Substitutions in a minibinder against a putative aldolase

The target was the putative 4-hydroxy-4-methyl-2-oxoglutarate aldolase of Methylococcus capsulatus.

Target sequence: MEFTTAGLCDQFHGTHPLQIVEPLFRPFGAVSRFHGRITTLKVFEDSVLIRETLAQEVDGRVLVIDGGASHRCALLGGNLARLAADNGWQGIIVYGCVRDSVELGTVPIGIRALHTHPLDSHKRGGGDRDCLITFASVNFRTDHYLYADEDGIVVSEEKLI

Starting binder sequence: DISDEAVKKLAKKYGMSYARAANLRYRIERGKFKKLTEEDKKEKKKMSKEEFLEYFLKNNPDYYKN

Predicted starting complex, target first:
């Protein structure tokens, strides 16, 4: 299942409803090229629902988190990244911040985030699962498909590979 | 432990991404594979971690064909 996001754009842009994520994200995690079916979350400065979701065993899904682009705390750190890898997640896209960036680089999943922040998030609970989330010019829906590499991220309702 | 070279070879052989194969290696090495049957657990004890990774892929095509 070899791909590049540039190659997918060449093949499908203009002939399929392909969405292209704006280049806002920095790479983390040990894996730079990954793909999977999307699970969506919407949270704000709180990681309880993130932990609950990542604790579910999955077959190579990608978690897409709308954190409201908060720059005030991290939604994901080393413990949650390892939990994700332990449960078969292929990647995590964070519209917000992460921490433990060196440790994240040892975990064999793809991680994308806006920036780092050393402060942990709240543990109050709350947020929405499997909802439509919109950021970076893309609508993300659970069970749509995400493809990421060094050049970017593309999203499609249909499986491309 | 399972080498990166072995992971790349198995990923190509079974038509899966390196990312999926690397994650599978990680879970096998840490013992974090909740979906193993009792037969799988017995077979795991009889072989190396690399041999078990290939055994798992052979017996679980749905893991990499979707």
């Amino acid at each position: 299942m070899e791909f590049t996001t540039a190659g997918l754009c060449d093949q499908f842009h203009g002939t399929h409803p392909l969405q292209i994520v704006e280049p806002l994200f920095r790479p983390f995690g040990a894996v730079s090229r990954f793909h999977g079916r999307i699970t969506t979350l919407k949270v704000f400065e709180d990681s309880v629902l993130i932990r609950e979701t990542l604790a579910q065993e999955v077959d190579g899904r990608v978690l897409v988190i709308d954190g409201g682009a908060s720059h005030r705390c991290a939604l994901l750190g080393g413990n949650l990244a390892r939990l994700a890898a332990d449960n078969g997640w292929q990647g995590i896209i964070v519209y917000g911040c992460v921490r433990d960036s060196v440790e994240l680089g040892t975990v064999p999943i793809g991680i994308r985030a806006l920036h780092t922040h050393p402060l942990d998030s709240h543990k109050r609970g709350g947020g929405d699962r499997d909802c439509l989330i919109t950021f970076a010019s893309v609508n993300f829906r659970t069970d749509h498909y995400l493809y990421a590499d060094e050049d970017g991220i593309v999203v499609s309702e249909e499986k491309l590979i | 432990d399972i080498s990166d070279e072995a992971v790349k070879k198995l990923a190509k052989k079974y038509g899966m991404s390196y990312a999926r194969a690397a994650n599978l290696r990680y879970r096998i090495e840490r013992g974090k594979f909740k979906k193993l049957t009792e037969e799988d657990k017995k077979e795991k004890k009889k072989m190396s971690k690399e041999e078990f990774l290939e055994y798992f892929l052979k017996n679980n095509p749905d893991y990499y064909k979707n």

All structures and binding outcomes here were predicted from models rather than measured.

1. The substitution N23->Q, in the binder's second helix, ranked about level with the starting design. Asparagine had hydrogen-bonded to the backbone of target A85. Glutamine lay against target A85 and G88 and bonded to Q90 and the backbones of W89 and P108. These bonds may only have repaid the cost of burying a polar amide, and the change was not kept.

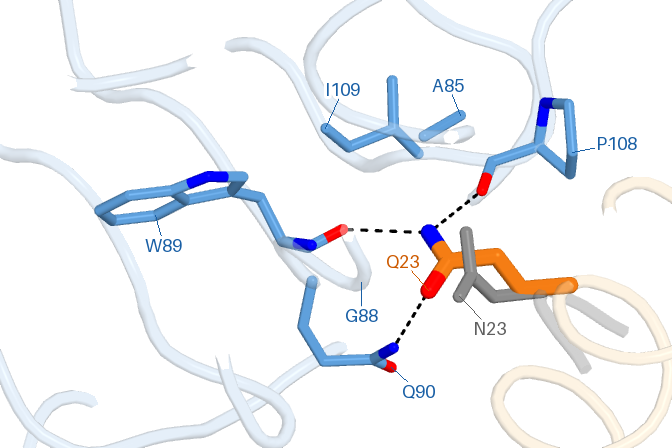
Binder N23->Q is shown with target A85, G88, W89, Q90, P108 and I109, the old side chain gray, the new orange and the target residues blue. In every panel, a dashed line is a polar contact in that particular model; the description keeps to bonds found in a majority of the models.

2. With N23->L, the binder scored above the starting design and became the current lead. Leucine gave up the hydrogen bond to target A85 and nestled against A85, G88 and Q90. This patch probably suited a nonpolar side chain, which sheds water more cheaply than an amide.

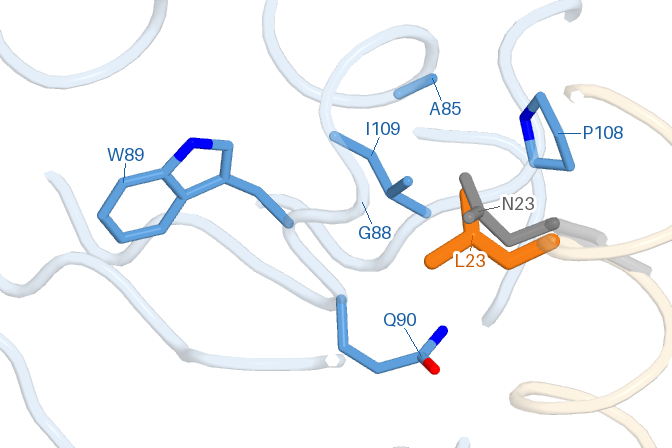
Binder N23->L is shown with target A85, G88, Q90 and P108.

3. R27->T, also in the second helix, ranked far worse than the current lead. Arginine had formed a salt bridge with target E57, bonded to the backbone of D86 and lain along D86, N87 and G88. Short, uncharged threonine presumably could not replace these interactions, and the binder could not be placed reliably.

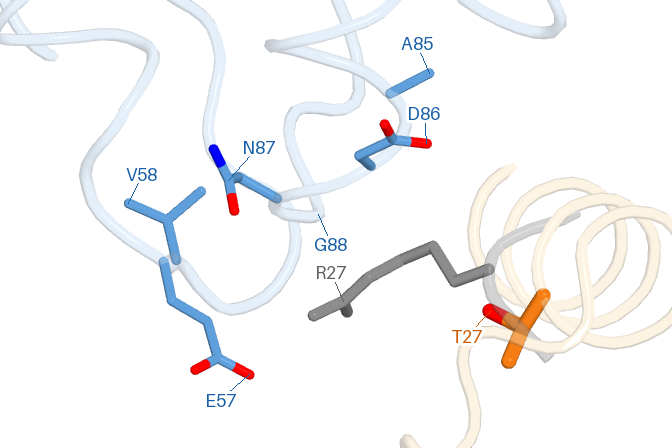
Binder R27->T is shown with target E57, D86, N87 and G88.

4. Together, S17->N, A19->W, L23->R and K32->Y were predicted to destabilize the complex greatly, leaving no dependable bound model. Binder A19 and L23 had both contacted target Q90, and K32 had rested on target D86. Added bulk or buried charge could have disrupted this fit, but no single substitution could be blamed.

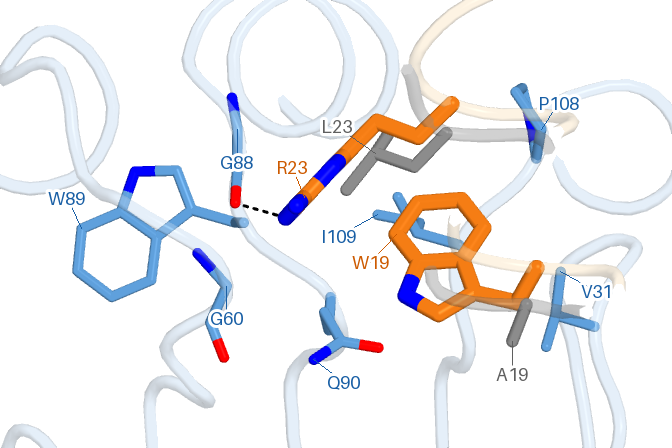
Binder A19->W and L23->R are shown with target V31, G60, G88, Q90 and P108.

5. The variant combining A19->G, R20->I and R27->Q scored far below the current lead, and its placement was uncertain. It removed the arginines that had engaged target H35 and Q90 (binder R20) and target E57 and D86 (binder R27), while glycine may have loosened the helix. This agreed with variant 3 without isolating R27.

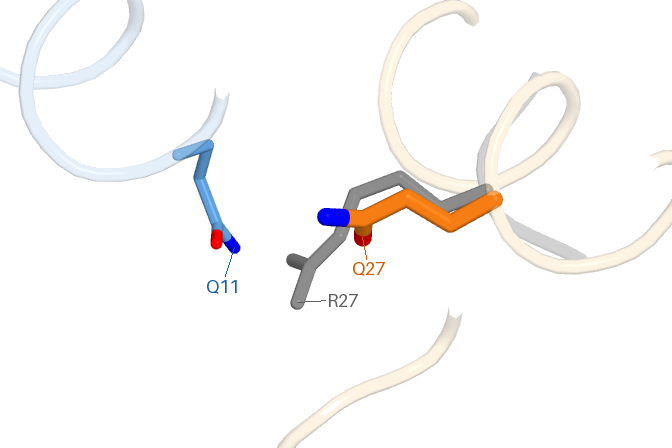
Binder R27->Q is shown with target Q11, the old binder overlaid on the new pose.

6. K32->R, in a binder loop, was predicted to be harmless, ranking about level with the current lead. Arginine preserved the contact with target D86 and added a salt bridge to it. Binder R30 had paired with that aspartate from the start, so further positive charge may have been redundant. Lysine was retained.

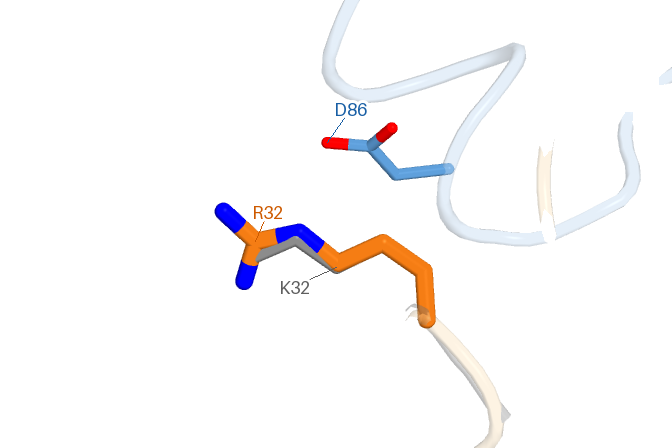
Binder K32->R is shown with target D86.

7. M16->L, S17->D, L23->Q and Y55->W together ranked slightly worse than the current lead. Binder D17 brought negative charge near target E2, and Q23 returned an amide to the patch around target A85 and G88. Either could have contributed. Binder L16 only grazed target M1, and position 55 made no lasting contact with either side chain.

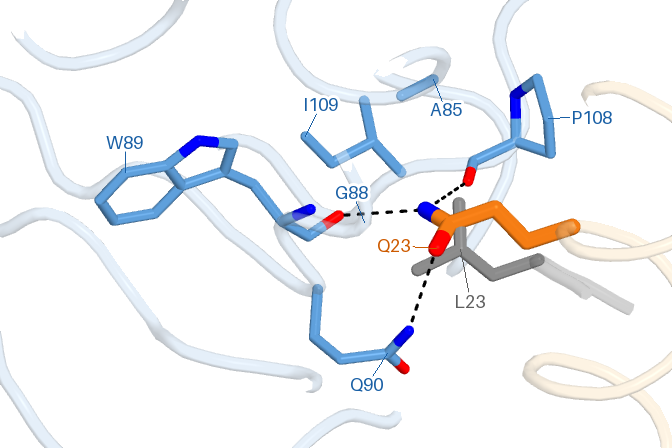
Binder L23->Q is shown with target A85, G88, W89, Q90 and P108.

8. Y26->W, in the second helix, was predicted to stabilize the complex, and this variant became the current lead. Tyrosine had covered target A85 and P108. Tryptophan kept those contacts, reached target R82 and V107, and hydrogen-bonded to D86. Its larger ring probably filled the surface better while offering an NH group to the aspartate.

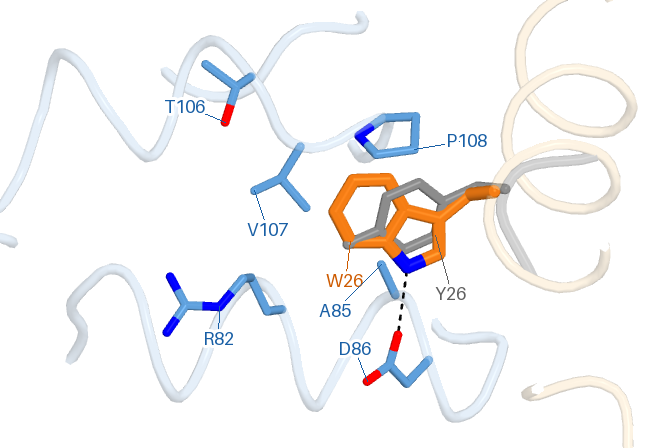
Binder Y26->W is shown with target R82, A85, D86, V107 and P108.

9. A variant carrying D1->M, I2->V, M16->A and F56->Y scored slightly above the current lead and replaced it. Of these positions only 16 met the target, brushing its M1 before and after. Binder R20 exchanged a salt bridge with target D59 for bonds to the backbones of H35 and G60. The contacts did not clearly explain the small gain.

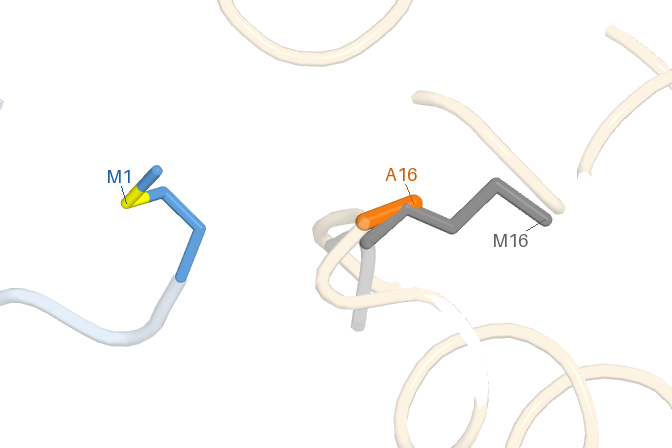
Binder M16->A is shown with target M1.

10. S17->L, W26->N, K34->N and Y63->N were jointly predicted to be very harmful, and no credible complex emerged. The binder lost the ring that had covered target R82, A85 and P108, along with loop side chains that had touched target E57 (binder K34) and D59 (binder Y63). Losing tryptophan was a plausible cause, though not an isolated one.

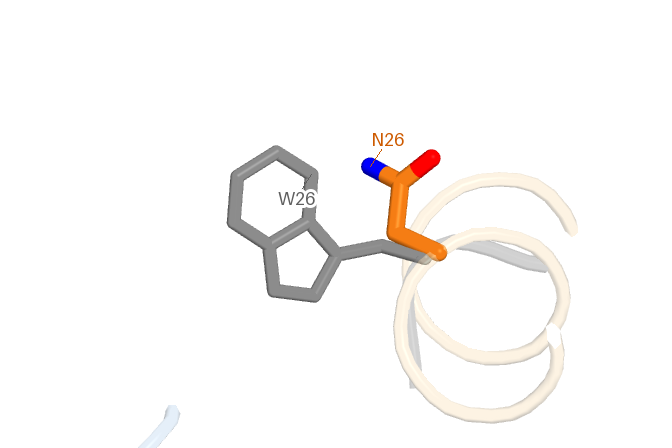
Binder W26->N is shown with the old binder overlaid on the new pose and no target residue close enough to draw.

11. The loop substitution D62->E scored about the same as the current lead and was not adopted. Neither acidic side chain held a contact with the target. Neighbouring binder Y63 lost its contact with target D59 at no evident cost.

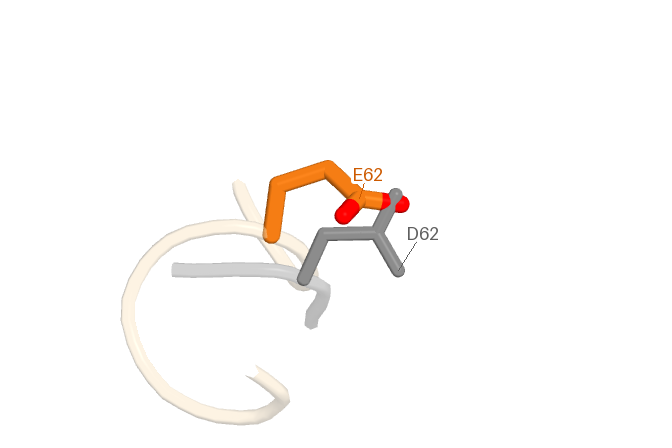
Binder D62->E is shown with no target residue close enough to draw.

12. Combining A16->V, L23->N, W26->Y and K49->L gave a variant that ranked far worse than the current lead. Position 23 no longer pressed against target G88 and Q90, and position 26 lost target R82 and the bond to D86. Binder V16 and L49 had no stable target contact. Undoing the gains of variants 2 and 8 was the likeliest explanation.

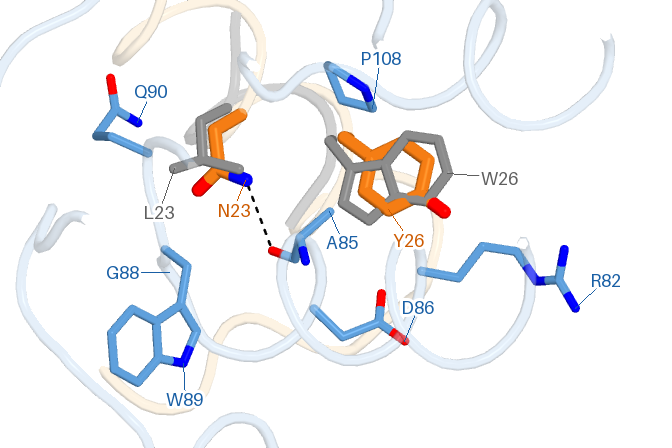
Binder W26->Y and L23->N are shown with target R82, A85, D86, G88, Q90 and P108.

13. With K44->L, E54->D and D62->E, the binder ranked far better and became the current lead. These positions, in the third helix, fourth helix and a loop respectively, had no persistent target contact before or after. Elsewhere, binder R20 and K35 gained salt bridges with target D59, and R20 released target H35 and G60. The benefit may have been indirect, but its cause was unresolved, and D62->E alone had been neutral.

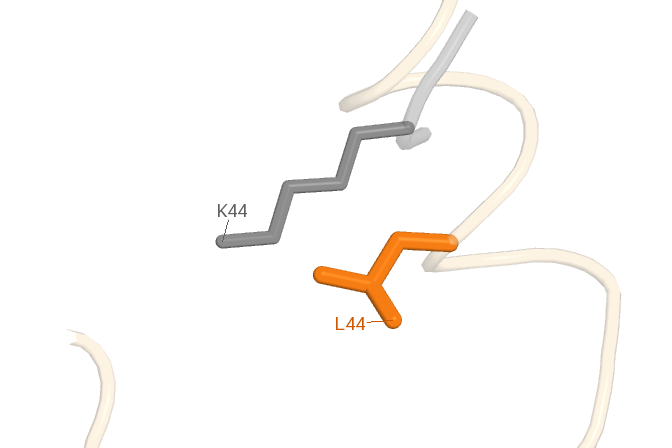
Binder K44->L is shown with no target residue close enough to draw.

14. S17->R was predicted to destabilize the complex severely, with no trustworthy binding arrangement. Serine, in the loop before the second helix, had only skimmed target E2, so lost contacts did not explain the result. Arginine may have been too bulky, since the smaller aspartate had accompanied only a slight decline in variant 7.

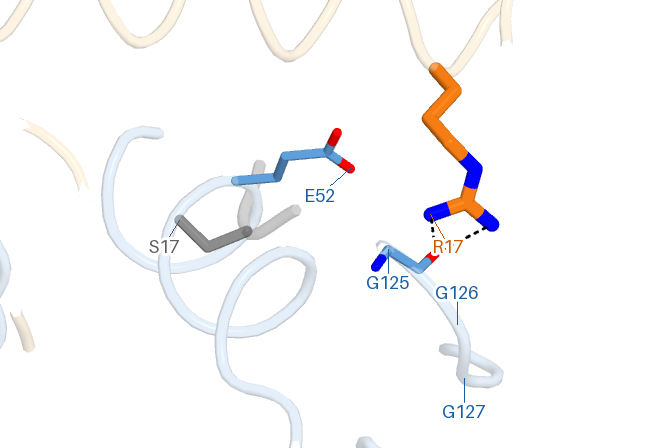
Binder S17->R is shown with target E52, G125, G126 and G127, the old binder overlaid on the new pose.

15. L23->Q scored below the current lead. Glutamine still touched target G88 and bonded to the backbones of W89 and P108, but lacked leucine's packing against A85 and Q90. As variants 1 and 2 had suggested, nonpolar contact seemed worth more here than hydrogen bonding.

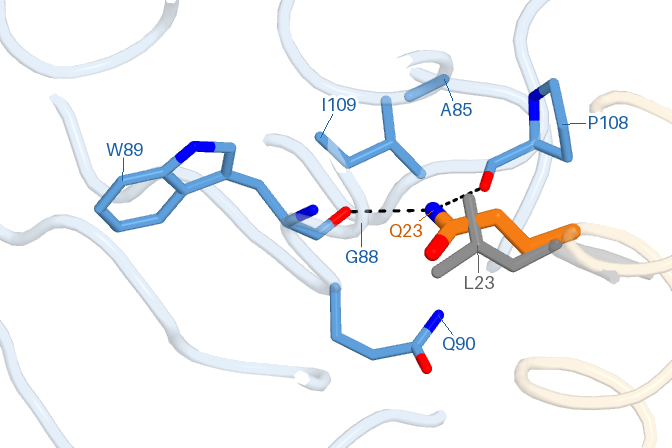
Binder L23->Q is shown with target A85, G88, W89, Q90 and P108.

16. K32->Y ranked far worse than the current lead, and the binder's position on the target became uncertain. Lysine had lain against target D86, where arginine had also been tolerated. That acidic site probably suited a flexible, positive side chain better than a rigid, neutral ring.

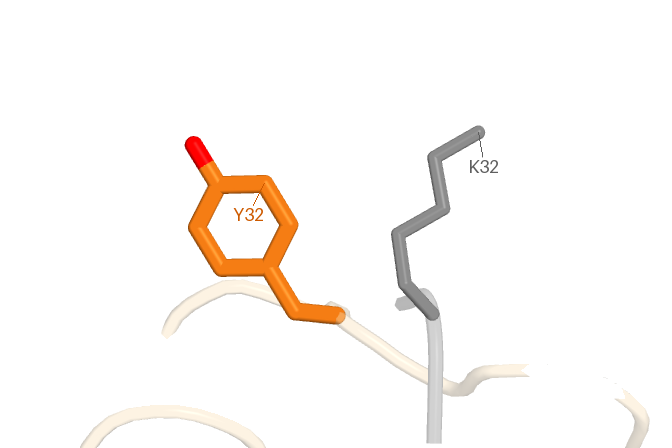
Binder K32->Y is shown with the old binder overlaid on the new pose and no target residue close enough to draw.

The best design was variant 13, which ranked far better than the start and had a confidently predicted interface. It carried D1->M, I2->V, M16->A, N23->L, Y26->W, K44->L, E54->D, F56->Y and D62->E.

Final binder sequence: MVSDEAVKKLAKKYGASYARAALLRWRIERGKFKKLTEEDKKELKKMSKEEFLDYYLKNNPEYYKN

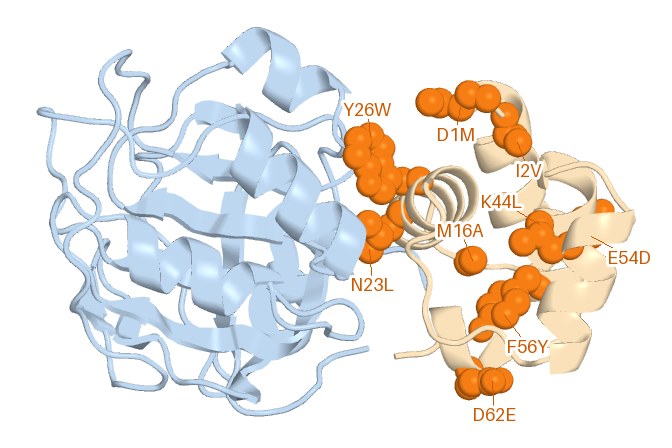
The final complex is shown with the target pale blue, the binder pale orange and side chains that differ from the start as orange spheres.

The predictions favored an interface built on the binder's second helix: leucine at 23 against target A85, G88 and Q90, tryptophan at 26 across target R82, A85, V107 and P108, and arginine at 27 reaching target E57 and D86. Binder A19 fitted against target F34 and Q90, though it was never varied alone. Around this core, positive side chains met the target's acids, with binder R20 and K35 at D59, R30 and K32 at D86, and K34 at E57. Substitutions away from the interface also helped as a group, for unclear reasons.

The predictions disfavored an amide at binder position 23, the smaller tyrosine ring at 26 and, most strongly, threonine at 27, arginine at 17 or tyrosine at 32. Overall, they favored close nonpolar packing bordered by positive charge, and extra hydrogen bonds or salt bridges did not by themselves ensure a better rank.